# A minibinder against an actinomycete Rieske domain protein

## The starting design

The starting design is a 64-residue minibinder that pairs its first strand with a strand of the target, a Rieske domain-containing protein from Actinomycetes. Nothing here is measured: all structures and outcomes are computed predictions.

Target: MTVLDTVPVEGSADIAGPGWTAVCRLIDLAPERGAAALLDGTQVALVRLLDDRVLAVQQHDPFCDAHVLSRGIVGSRLVDGSDVPTIASPMYKQVFDLVTGRCLDRAGKDPVPGLDPDLRTWPVRVVDGTVLVGTDLLGTGGAP

Starting binder: MKKKEKIFDYDLEEAIKNDIPFQYFINGKYVARFENKKFYIRDLKTGKEEEVSREDFIEKVEQQ

Predicted complex (target, then binder):
């Protein structure tokens, strides 16, 4: 019998703490599929992997200037001998590293002028089945 | 000028047109879900889900 009682059990309000937002339960996310979240006016794509890690990248696709990335195809790619989880844009098939946000494959296109080909990422924690997104970056240094 | 990201853009319109399901988690409070040509809002606190009109769905999603 495997006992997994080392993870503290906290209510969602109790575990959200300063700088973290409780977004959903892990069971609300379909494995290997993206879902979109709106966090204080910012759109974030959440991806639950088969091993139950949850990763967060910007929803905005800089190659088509649209908020589409959560509908992308989740996969993996070997990078320097390691499998990294990826998402491919549903529009023009750019492939992004879900951990770092780096664009791994531009699919022969440049981003919209003035936009970064790499994606913003947010820290994510899963605590007692609750998905928390680190939102300090959402509330700091906003546009004028 | 403060620019808000538009949520209902080309991609969501295409998903609706092609009956492609999607969902949005809104501020940890609601889930806006589209499936089988219908629009739903679920309150995450109560778990209650309600079918809504397209117009009410858009309004809920575009609010923060």
């Amino acid at each position: 019998m495997t006992v997994l009682d080392t993870v503290p059990v906290e209510g969602s309000a109790d575990i959200a703490g300063p700088g973290w937002t409780a977004v959903c339960r892990l069971i609300d996310l379909a494995p290997e599929r993206g879902a979109a979240a709106l966090l204080d006016g910012t759109q974030v794509a959440l991806v639950r992997l088969l091993d139950d890690r949850v990763l967060a990248v910007q929803q905005h696709d800089p190659f088509c200037d649209a908020h589409v990335l959560s509908r992308g195809i989740v996969g993996s790619r070997l990078v320097d001998g390691s499998d990294v989880p990826t998402i491919a844009s549903p529009m023009y098939k750019q492939v992004f590293d879900l951990v770092t946000g780096r664009c791994l494959d531009r699919a022969g296109k440049d981003p919209v002028p003035g936009l970064d080909p790499d994606l913003r990422t947010w820290p994510v924690r899963v605590v007692d089945g609750t998905v928390l997104v680190g939102t300090d970056l959402l509330g700091t240094g906003g546009a004028p | 000028m403060k620019k808000k990201e538009k949520i209902f853009d080309y991609d969501l319109e295409e998903a609706i047109k092609n009956d492609i399901p999607f969902q949005y988690f809104i501020n940890g409070k609601y889930v806006a879900r589209f499936e089988n040509k219908k629009f739903y809002i679920r309150d995450l606190k109560t778990g209650k889900e309600e079918e809504v009109s397209r117009e009410d769905f858009i309004e809920k999603v575009e609010q923060q």

Binder Q23, F25 and N27 make backbone hydrogen bonds with target A36 and L38. Alongside, the binder's N-terminal loop runs past target Q43 and H67, and helix 1 reaches target V68, R71 and M91. Each step makes replacements in the binder and is compared with the reference, the best design so far.

## The N-terminal loop and strand 1

Step 1 tries M1->P + E5->D + D9->N + I26->A. M1 has no steady contact, E5 bonds to the backbone of target Q43 and lies against H67, and D9 and I26 graze target H67 and L38, respectively. Against the reference, the predicted hold is looser. The variant cannot be placed confidently, and no single replacement can be blamed.

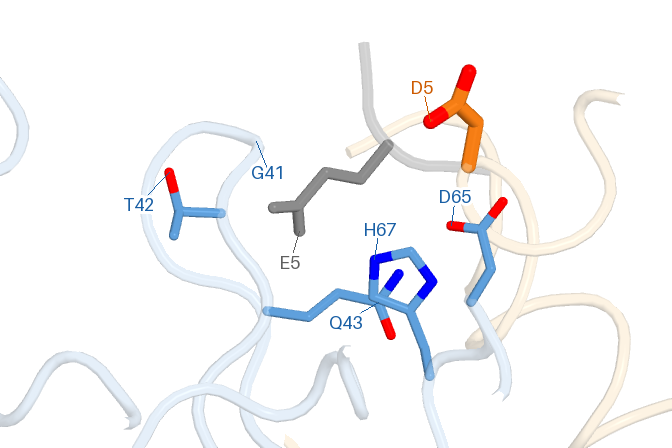
E5->D laid onto the earlier pose near target Q43 and H67, with the old side chain gray, the new one orange and target residues blue. The close-ups each come from a single predicted structure, whose polar contacts are dashed; the description keeps to bonds found in a majority of the models.

Step 2 is F25->Y. The phenylalanine lies against target V23, C24, D28, L29, A35 and A37. The modelled interface becomes much stronger, making this the reference. Tyrosine keeps the backbone bonds and the packing on C24, D28 and A37. Elsewhere, binder D9 engages target A66 and H67, and Y10 bonds to the backbone of target C64, while binder Q23 and R42 lose polar contacts. The new hydroxyl has no evident partner, so the gain may come from that reseating.

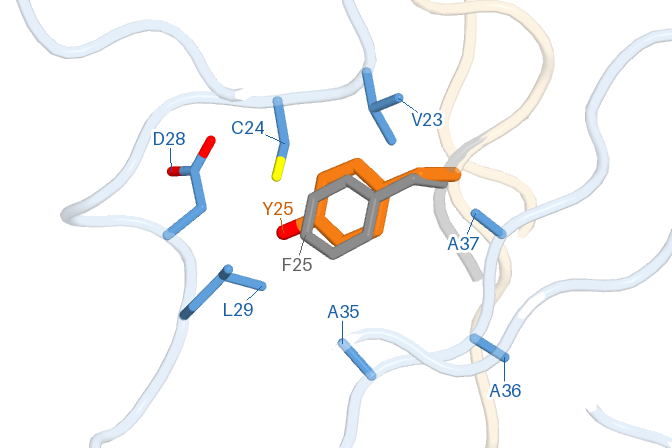
F25->Y beside target C24, D28 and A37.

Step 3 combines K6->H + D9->Q + Y25->I + I26->V. K6 and I26 touch only lightly, whereas D9 bonds to target H67 and Y25 covers target C24, D28 and A37. We can expect far weaker binding. No reliable pose emerges, perhaps because two well-engaged side chains go at once.

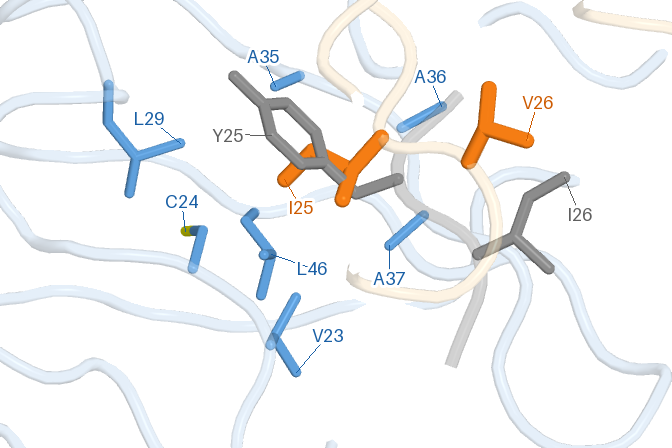
Y25->I + I26->V near target C24, A35 and A37.

Step 4 is I7->V + Y24->M. I7 rests on target L38, while Y24 lies against target A36, A37 and Q43 and hydrogen-bonds to Q43. The pair is predicted to favor binding and is carried forward. V7 still meets L38, M24 packs against A36 and L38, and binder E5 regains its bond to the Q43 backbone. Flexible methionine may suit this nonpolar patch better than a ring, though the two replacements are not separated.

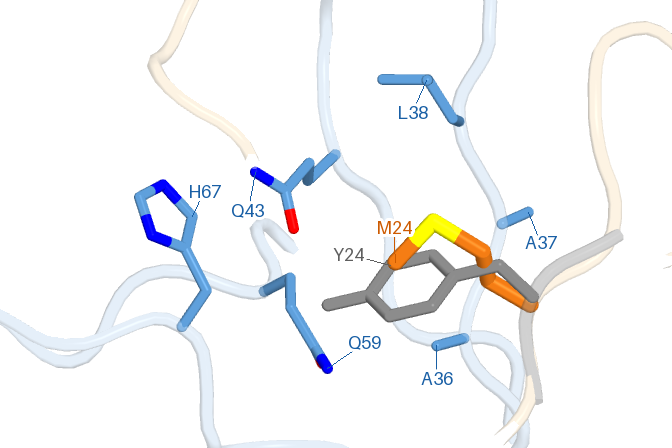
Y24->M among target A36, L38 and Q43.

Step 5, D9->V, changes the aspartate that touches target A66 and bonds to both the backbone and side chain of H67. The computed hold is far looser, with no dependable pose. Valine's side chain cannot hydrogen-bond, which suggests that this position needs a polar partner for H67.

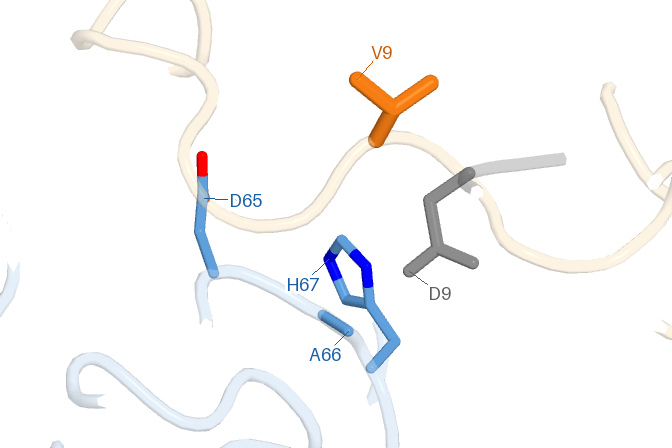
D9->V laid onto the earlier pose beside target A66 and H67.

Step 6, Y25->F, alters the ring lying on target C24, D28 and A37. The modelled interface becomes weaker. Phenylalanine keeps those contacts and adds A35, so the contacts do not explain the loss, although it agrees with step 2.

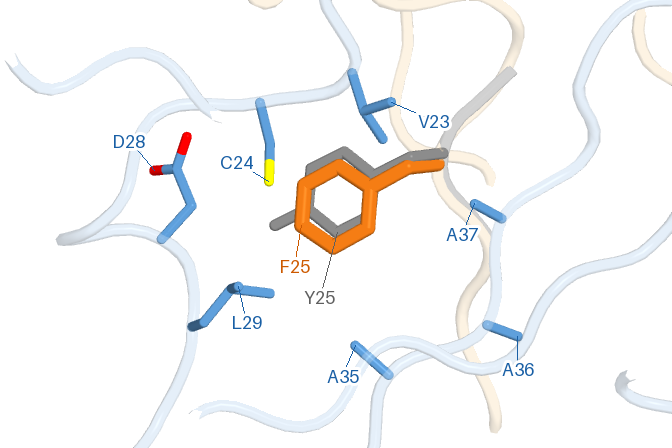
Y25->F beside target C24, D28, A35 and A37.

## The flanking loops and helix 1

Step 7 tries K2->L + G28->I. K2 brushes target D40, and binder G28 makes a backbone bond with target A22. Much weaker binding is expected, and the binder finds no convincing position. Glycine allows loop conformations that isoleucine resists, a plausible cause, though K2 changes too.

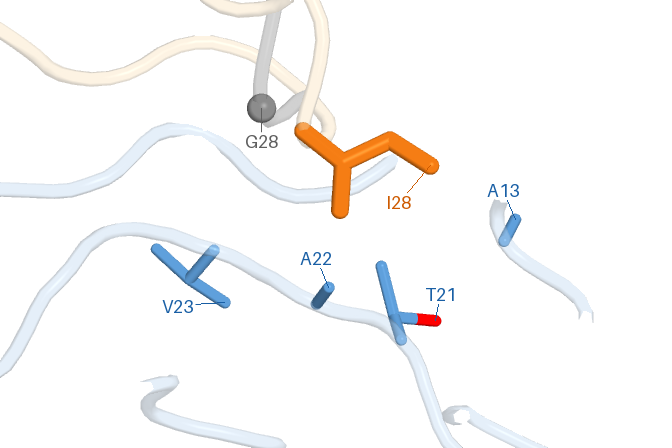
G28->I near target A22 and V23.

Step 8 is Y10->S + D11->Q. Y10 bonds to the backbone of target C64 and rests on A66; D11 touches target V68 and forms a salt bridge with R71. The pair is predicted to disfavor binding strongly. The pose shifts, S10 has no steady contact, and binder D9 loses its A66 packing and a bond to H67. Q11 reaches target A66, V68 and M91, and Y25 bonds to the backbone of target D28, but these apparently cannot make up for the lost contacts.

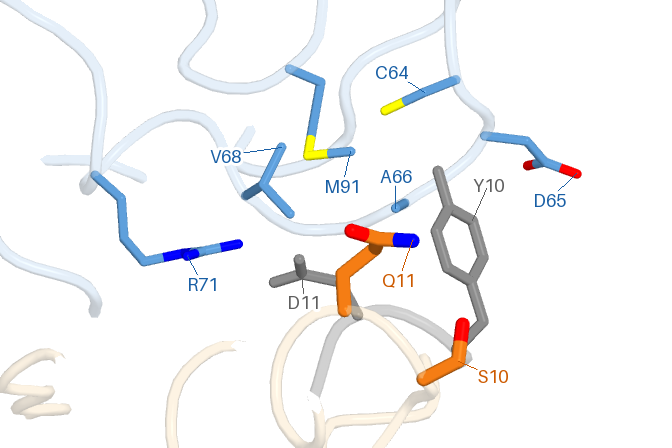
Y10->S + D11->Q near target C64, A66, V68 and R71.

Step 9 combines D9->N + D11->W + G28->M + Q64->N. The first three hold target H67, R71 and A22, respectively, and binder Q64 contacts target L38 and G41. The predicted hold is far looser, without a trustworthy pose. Several contact points are disturbed together, so the cause remains open.

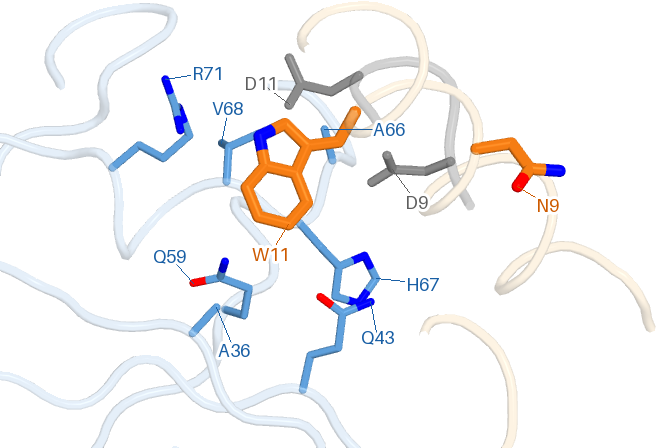
D9->N + D11->W near target H67, V68 and R71.

Step 10 is E5->Y. The glutamate now hydrogen-bonds with target G41, Q43 and H67 and lies against T42. The computed interface becomes much weaker. Y5 makes no steady contact and the pose moves, separating binder K6, V7 and Y10 from their partners, target Q43, L38 and C64. In this setting, E5 seems to secure the loop.

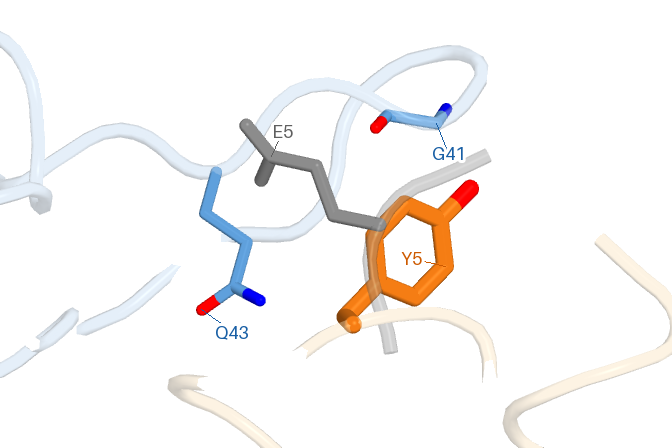
E5->Y near target G41 and Q43, with the old binder laid onto the new pose.

Step 11 tries E5->Y + V7->I + D11->S + Y25->F. E5 has those same bonds, V7 touches target L38, D11 pairs with target R71, and Y25 covers target C24, D28 and A37. We can expect stronger binding, and this becomes the reference. The pose shifts, leaving Y5 without steady contact and S11 only grazing the target. I7 keeps L38 and takes over the Q43 bond from K6, and F25 also reaches target L29 and A35. Binder E14 now forms the salt bridge with R71, I20 packs against that arginine, and Q23 meets A35. E5->Y and Y25->F each lost ground alone, so the benefit probably belongs to the combination and its new seating.

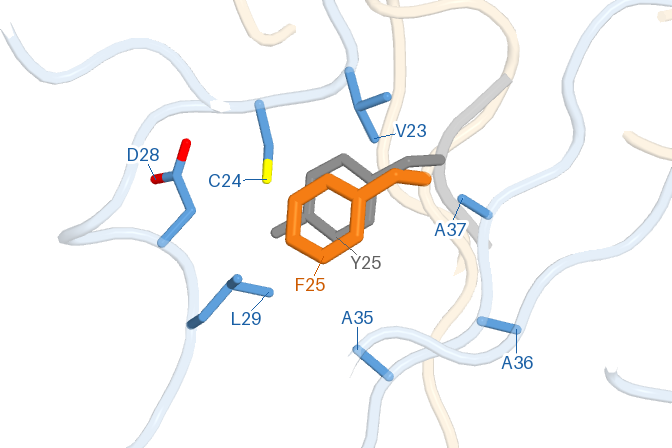
Y25->F among target C24, D28, L29, A35 and A37.

## The surface from target L38 to R71

Step 12 is I7->L + A15->M. I7 contacts target L38 and Q43, while A15 just brushes target R71. The pair is predicted to disfavor binding heavily. L7 touches both partners but lacks the backbone bond to Q43. M15 lies against R71, and binder E14 and I20 lose it, so methionine may crowd them out, though either replacement could contribute.

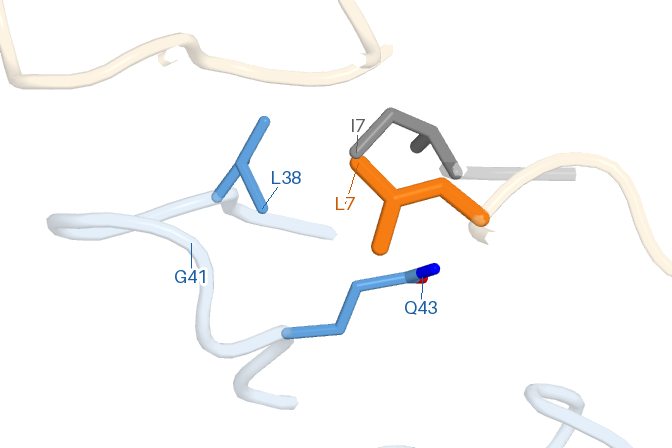
I7->L beside target L38 and Q43.

Step 13 is Q23->L. The glutamine rests on target A35 and pairs through its backbone with A36. The modelled hold is much looser. Leucine keeps the backbone bond but loses A35, and binder I20 leaves target R71. Its branched shape may fit less well despite being more hydrophobic.

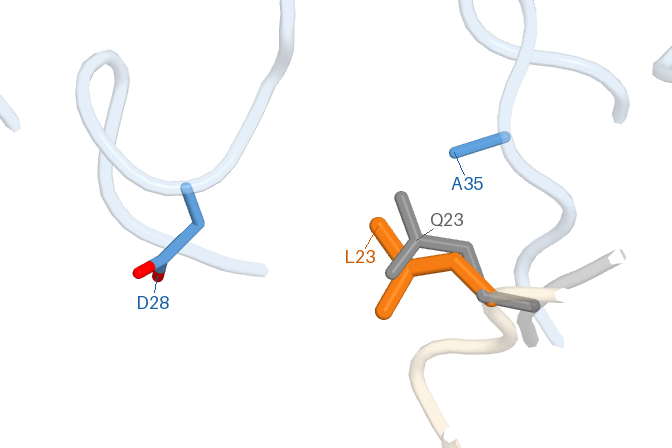
Q23->L near target D28 and A35.

Step 14, M24->F, changes the side chain spanning target A36, A37 and L38. The predicted interface becomes much weaker. F24 misses A37, and three binder contacts with the target vanish: I7 with Q43, D9 with A66, and E14 with R71. A rigid ring may seat the binder poorly here, consistent with step 4.

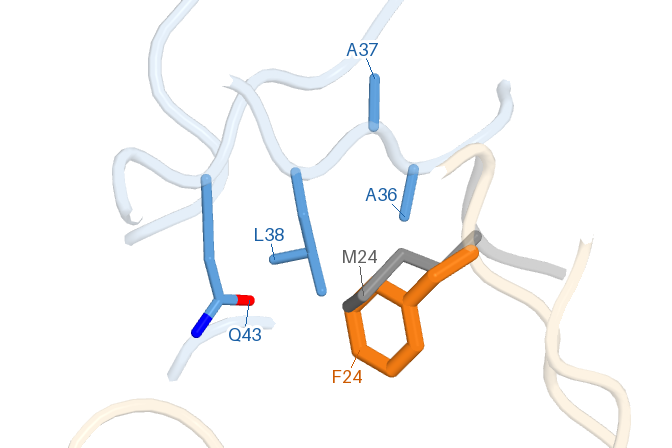
M24->F against target A36, A37 and L38.

Step 15 is A15->S, where alanine only skims target R71. Far weaker binding is expected. Serine hydrogen-bonds to R71, but binder E14 and I20 lose that arginine and Q23 loses target A35. The new bond probably comes at the cost of a better arrangement, echoing step 12.

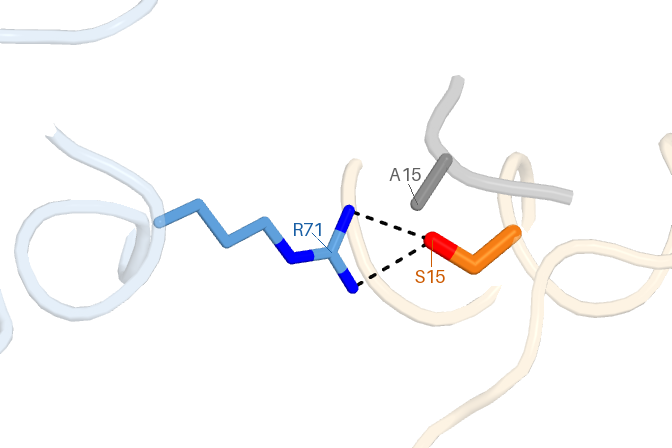
A15->S beside target R71.

Step 16, K3->R, alters a lysine with no steady target contact. It is predicted to disfavor binding strongly. Arginine makes no steady contact either, yet binder D9, I20 and Q23 lose their packing. Local chemistry offers no clear explanation.

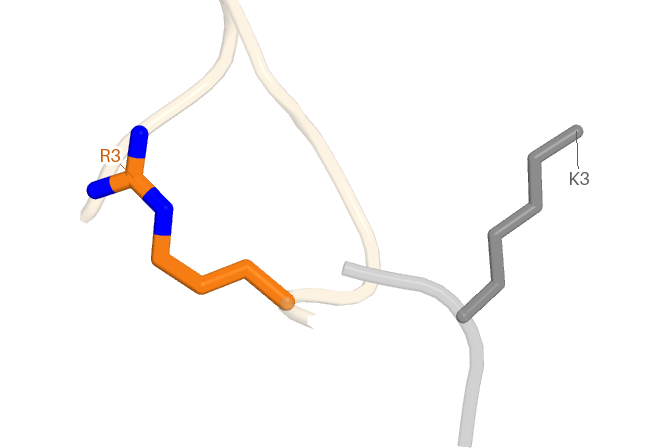
K3->R with the old binder laid onto the new pose and no target residue close enough to draw.

## The whole interface

The best design comes from step 11. It has a confidently modelled interface and is predicted to bind far better than the start, from which it differs by E5->Y + D11->S + Y24->M.

Final binder: MKKKYKIFDYSLEEAIKNDIPFQMFINGKYVARFENKKFYIRDLKTGKEEEVSREDFIEKVEQQ

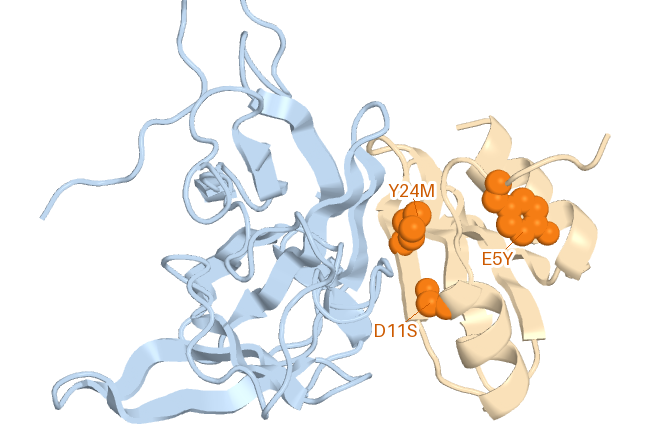
The final complex, target pale blue and binder pale orange, with side chains that differ from the start as orange spheres.

The predictions favor a binder strand whose residues 23, 25 and 27 pair with the backbone of target A36 and L38. Along it, they favor glutamine at 23, flexible methionine at 24, and an aromatic ring at 25 over target C24, D28 and A37, with tyrosine or phenylalanine depending on the rest of the design. Nearby, binder I7 covers target L38 and R42 pairs with target D28.

On the helix side, they favor aspartate at binder position 9 for target H67, tyrosine at 10 for the backbone of target C64, and an acid for target R71. In the final pose that acid is E14, with I20 and F22 packed against the arginine and a small alanine at 15.

They argue against valine at 9, leucine at 23, a ring at 24, serine or extra bulk at 15 and, less certainly, losing glycine at 28. Positions 5 and 11 appear to depend on the pose, and a new contact is worth little if it displaces those already in place.